Client: The target is NAD kinase (nadK) from Syntrophomonas wolfei subsp. wolfei: MKIILVNNRFKENTEKKAQEIAGQLSALNVEVIIDNGLDEPYAGTVDFIMVLGGDGTMLRAARRYGQRAIPVLGVNMGTVGFLSNIEINELAEYLPLILREEYSLEARMMLEVAVFQQQSLLTRVFCLNELLLRSNSPRMLSFALEISGQKLEPYRGDGLIVSTTTGSTAYSLSAGGPIADPQLDAFIVTPVASHIINKRPLVVSPEREISLHLLEEREAIIGIDGQIKMDFGAENRVLIKRAPHPLLMVNLKAKPFFTSIDRSLQRQ

The starting antibody Fv, numbered sequentially along each chain, is: VH: QVQLVESGGGVVQPGRSLRLSCTASGFTFSSYGVHWVRQAPGKGLEWVAAISYDGSNKYYAESVKGRFTISRDNSKNILFLQMDSLRLEDTAVYYCAKDTYWFGESPYGMDVWGQGTLVTFSS VL: DIQMTQSPSSVSASVGDRVTITCRASQGISSWLAWYQQKPGKAPKLLIYAASSLQSGVPSRFSGSGSGSDFTLTISSLQPEDFATYYCQQANSFPLTFGGGTKVEHK

Consultant: Every structure and binding outcome here is predicted by computation rather than measured.

Client: What do heavy-chain Y101L and E105S do in the first round?

Consultant: The prediction is as poor as before. Neither the start nor this CDR-H3 variant has a reliable placement on the target, and the start remains the incumbent.

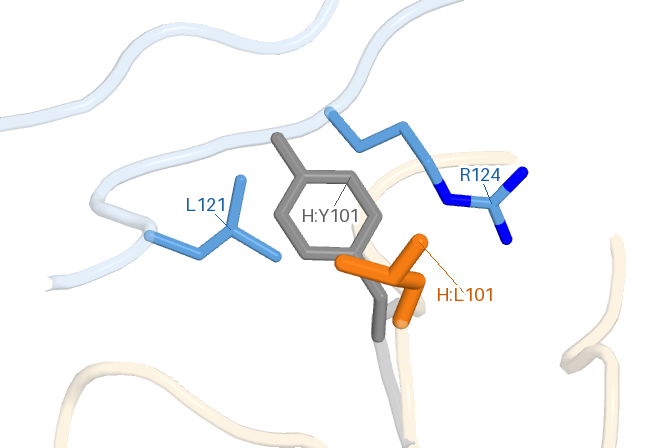
Heavy-chain Y101L is shown with the old side chain gray, the new one orange, and target Leu121 and Arg124 blue. Only one of the repeated predictions is pictured each time, with dashes for its possible hydrogen bonds; the discussion ignores those that don't recur across predictions.

Client: And heavy-chain Y101L with F103Y?

Consultant: That pair comes out neither ahead nor behind in the prediction. Removing one ring and adding a hydroxyl to another leaves the pose uncertain.

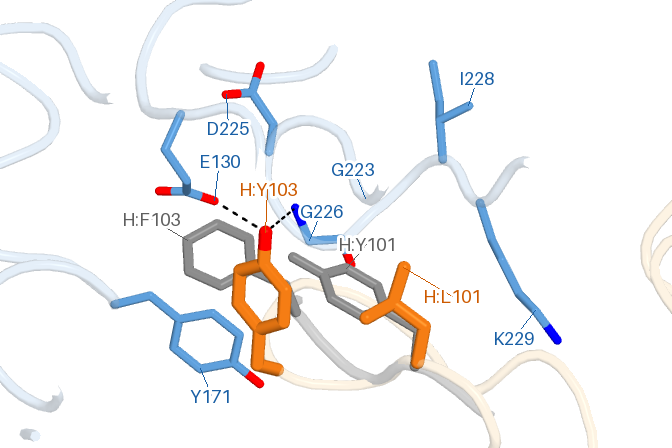
Heavy-chain F103Y and Y101L appear with target residues including Glu130, Tyr171 and Asp225.

Client: What about heavy-chain Y101L alone?

Consultant: It is no more likely to bind, by the model. Leucine by itself yields no dependable interface.

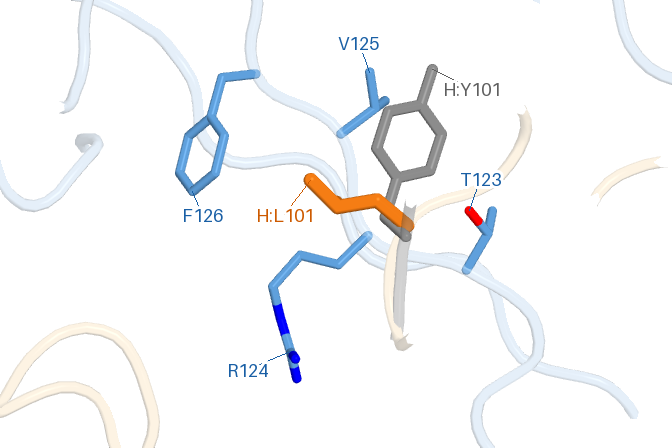
Heavy-chain Y101L is drawn with target Thr123 through Phe126.

Client: Suppose heavy-chain Y101L comes with G104S?

Consultant: The calculation finds it just as unpromising. There are still no trustworthy contacts to interpret, so the start stays.

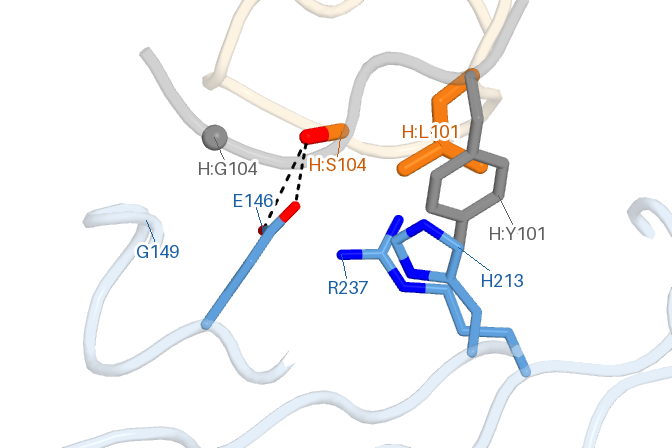
Heavy-chain Y101L and G104S appear with target Glu146, Gly149, His213 and Arg237.

Client: How do heavy-chain D54E and G104S fare?

Consultant: They come out far ahead in the prediction, giving a new incumbent with a defined pose. Heavy-chain Ser104 hydrogen-bonds to target Glu146, offering the carboxylate a hydroxyl that glycine lacks. Heavy-chain Glu54, in CDR-H2, makes no consistent contact. The serine is a tempting explanation, but it does not help alongside Y101L, so the credit belongs to the pair.

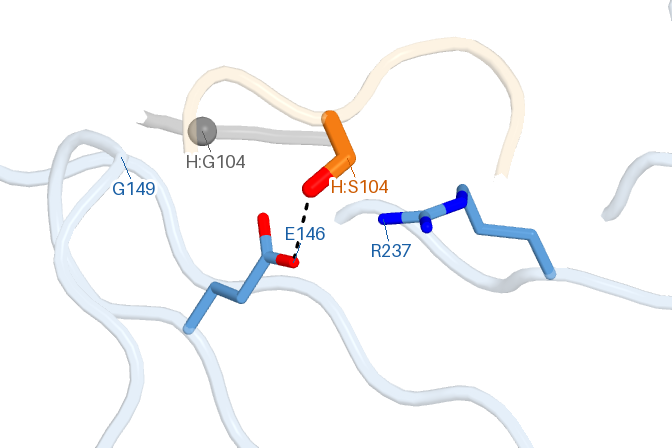
Heavy-chain G104S is shown with target Glu146, Gly149 and Arg237.

Client: From there, what of heavy-chain S31N, T100H and W102Y?

Consultant: Together they are predicted to be very damaging and are dropped. In the incumbent, heavy-chain Ser31 rests against target Gln119, while heavy-chain Thr100 has no regular partner. Heavy-chain Trp102 lies against target Gln118, Gln119 and Glu235, with hydrogen bonds to the Gln118 backbone and Arg237. The variant has no credible pose, and no single replacement can be blamed.

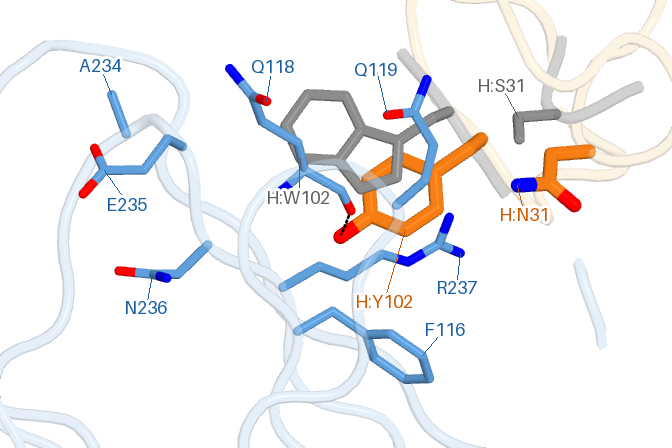
Heavy-chain W102Y and S31N appear with target residues including Gln118, Gln119 and Arg237.

Client: What about heavy-chain Y32F and Y101L with light-chain S52R?

Consultant: This is expected to be a much weaker binder, so the incumbent stands. Beforehand, heavy-chain Tyr32 hydrogen-bonds to target Gln119, heavy-chain Tyr101 leans on target His213 and Leu215, and light-chain Ser52 grazes target Arg156. Afterward, the placement is unreliable. Losing a hydrogen bond and aromatic packing together may contribute.

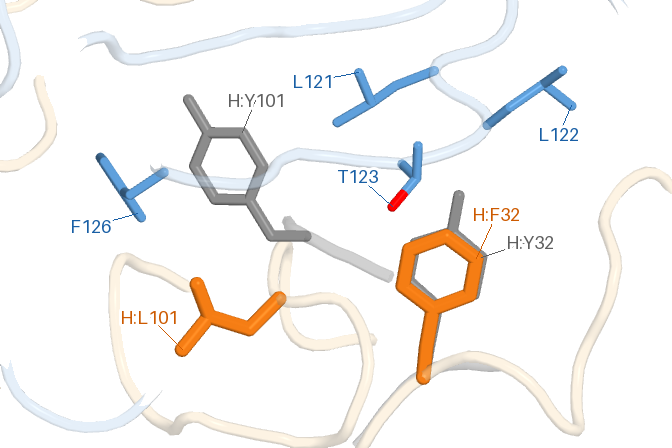
Heavy-chain Y32F and Y101L are drawn with target Leu121, Leu122, Thr123 and Phe126.

Client: And heavy-chain W102Y and P107S with light-chain S52R?

Consultant: The calculation favors this set, and all three carry forward. Heavy-chain Tyr102 keeps tryptophan's hydrogen bonds and its packing against target Gln118 and Gln119. It trades packing against Glu235 for Phe116 and Arg237, and adds hydrogen bonds to the backbones of Glu235 and Arg237. The backbone of heavy-chain Phe103 also gains a bond to target Arg237.

Heavy-chain Ser107 retains proline's backbone bond to target Lys151, while light-chain Arg52 brings a potentially repulsive charge near target Arg156. The smaller ring at 102 plausibly fits better, though its effect is not isolated.

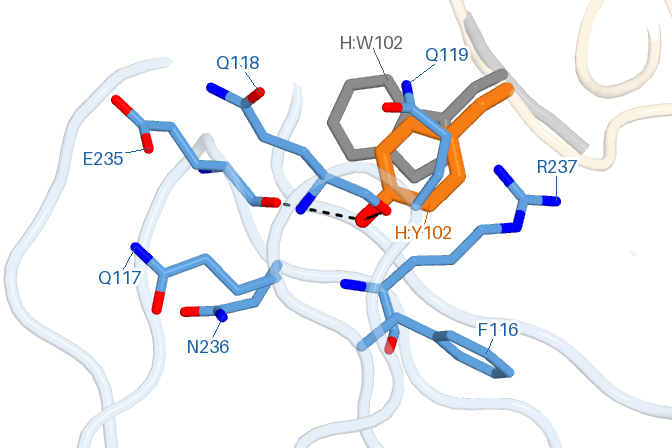
Heavy-chain W102Y is shown with target Phe116 through Gln119 and Glu235 through Arg237.

Client: What happens with heavy-chain S31N and E105R?

Consultant: They are predicted to be tolerated, with no gain, and are not kept. Heavy-chain Asn31 only brushes target Gln119, as serine does. Heavy-chain 105 swaps packing against target Gly149 for a salt bridge to Glu209. Elsewhere, target Gln119 gains hydrogen bonds to heavy-chain Thr28 but loses its bond to Tyr32 and its packing with Tyr102 and Phe103, which now meets target Leu239. These exchanges may cancel out.

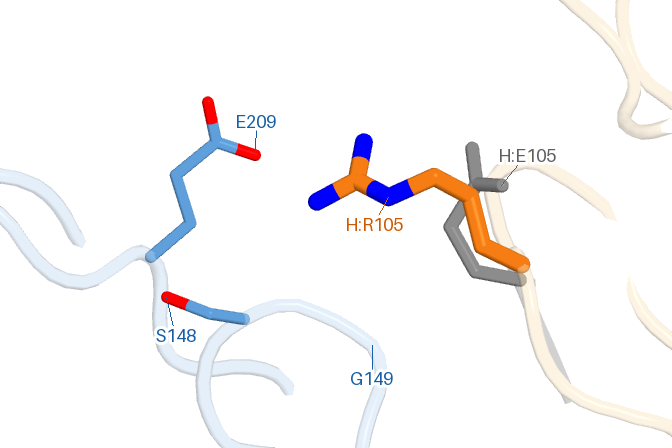
Heavy-chain E105R appears with target Ser148, Gly149 and Glu209.

Client: And heavy-chain S31N with Y32F?

Consultant: That design is far less likely to bind, by the model, and is set aside. Both original CDR-H1 residues meet target Gln119, Ser31 faintly and Tyr32 through a hydrogen bond, and the variant has no convincing pose. The previous round loses that bond harmlessly, so its loss alone hardly explains this result.

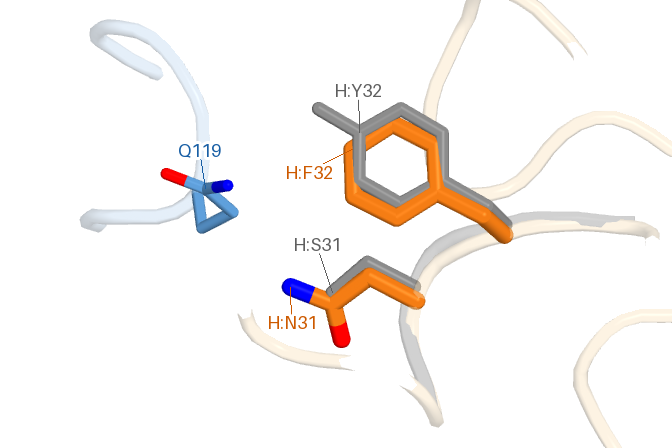
Heavy-chain S31N and Y32F are drawn with target Gln119.

Client: How about heavy-chain Y32F with light-chain S53T?

Consultant: It comes out about level in the prediction, leaving the incumbent in place. Heavy-chain Phe32 lacks the hydroxyl to bond with target Gln119 but packs against it. Light-chain Thr53 keeps a hydroxyl and preserves serine's bond to the target Leu215 backbone, although light-chain Trp32 loses contact with that leucine. The tyrosine's hydrogen bond appears dispensable here.

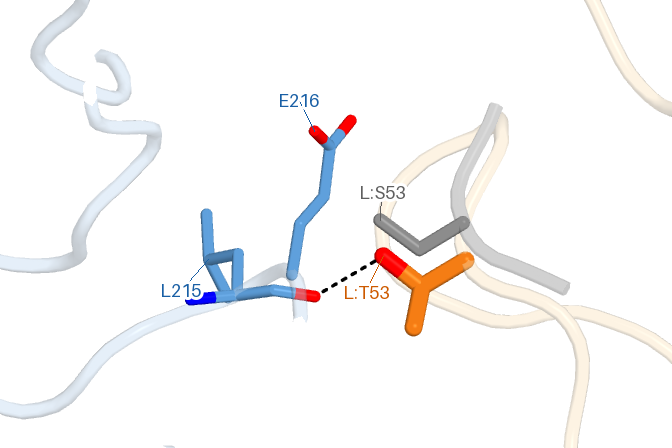
Light-chain S53T is shown with target Leu215 and Glu216.

Client: What do heavy-chain E105H and S106W do with light-chain W32Q?

Consultant: They are strongly disfavored by the calculation and discarded. In the incumbent, heavy-chain Glu105 sits against target Gly149, and heavy-chain Ser106 bonds to that glycine's backbone and touches target Lys151. Light-chain Trp32 covers target Lys151, Pro154 and Leu215. No reliable pose survives, perhaps through crowding at 106 or loss of the broad light-chain ring.

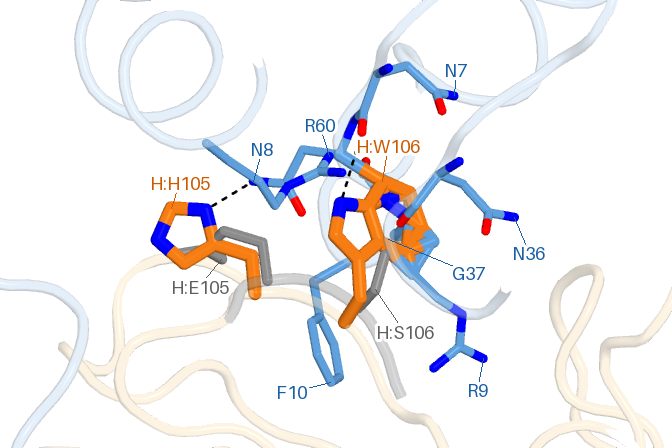
Heavy-chain S106W and E105H appear with target residues including Arg9, Phe10 and Arg60.

Client: And heavy-chain V34M with Y101I?

Consultant: This pair is predicted to be slightly advantageous and joins the incumbent. Heavy-chain 34 has no persistent target contact as either residue. Heavy-chain Ile101 keeps tyrosine's packing against target His213 and adds Arg237. Its branched shape may suit that spot, but an indirect effect of the methionine remains possible.

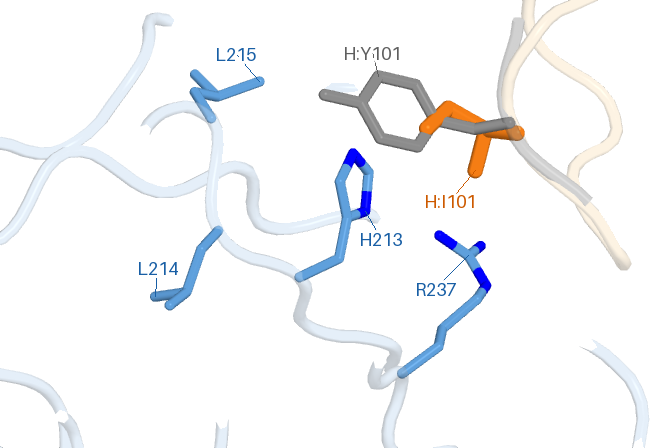
Heavy-chain Y101I is drawn with target His213, Leu214, Leu215 and Arg237.

Client: What about heavy-chain E105N with light-chain W32Y?

Consultant: It falls far behind in the prediction and is not adopted. With the pose uncertain, neither the heavy-chain contact with target Gly149 nor the light-chain packing over target Lys151, Pro154 and Leu215 is assured. Tyrosine may be too small to span that patch, but the asparagine could also matter.

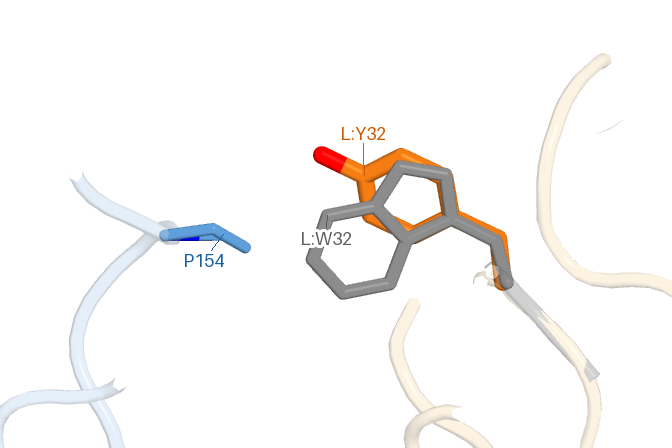
Light-chain W32Y is shown with target Pro154.

Client: Which design is best overall?

Consultant: The one carrying heavy-chain V34M, D54E, Y101I, W102Y, G104S and P107S, plus light-chain S52R. It is expected to be a much stronger binder than the start, with moderate confidence in its interface: VH: QVQLVESGGGVVQPGRSLRLSCTASGFTFSSYGMHWVRQAPGKGLEWVAAISYEGSNKYYAESVKGRFTISRDNSKNILFLQMDSLRLEDTAVYYCAKDTIYFSESSYGMDVWGQGTLVTFSS VL: DIQMTQSPSSVSASVGDRVTITCRASQGISSWLAWYQQKPGKAPKLLIYAARSLQSGVPSRFSGSGSGSDFTLTISSLQPEDFATYYCQQANSFPLTFGGGTKVEHK

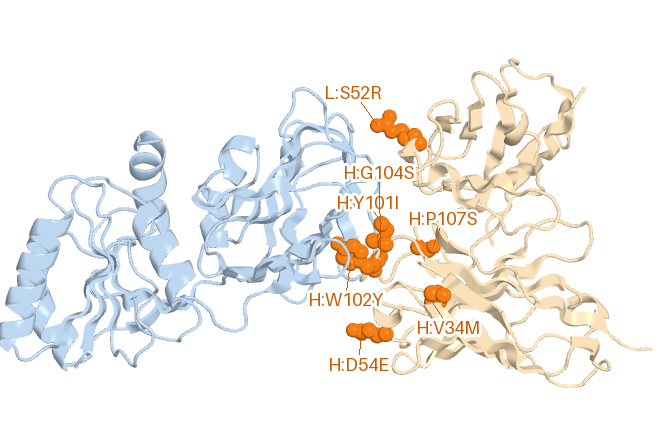
The final complex shows the target pale blue, the binder pale orange, and side chains that differ from the start as orange spheres.

Client: So what does this target want from a binder?

Consultant: The predictions favor an interface led by the heavy-chain CDR-H3: isoleucine at 101 against target His213 and Arg237, tyrosine at 102 for packing and bonds to the target backbone, and phenylalanine at 103 against target Phe116 and Leu239. Hydroxyls on heavy-chain Ser104 and Tyr108 engage target Glu146, while small, polar heavy-chain Ser106 meets target Lys151. Around that core, the favored design has an aromatic at heavy-chain 32 beside target Gln119, tryptophan at light-chain 32 over target Pro154, and a hydroxyl at light-chain 53 for the target Leu215 backbone.

The predictions argue against changing heavy-chain 31 and 32 together, or shrinking light-chain Trp32 while altering heavy-chain 105. No design with heavy-chain Leu101 comes out ahead. Most of these lessons rest on combined replacements, so each may depend on the residues around it.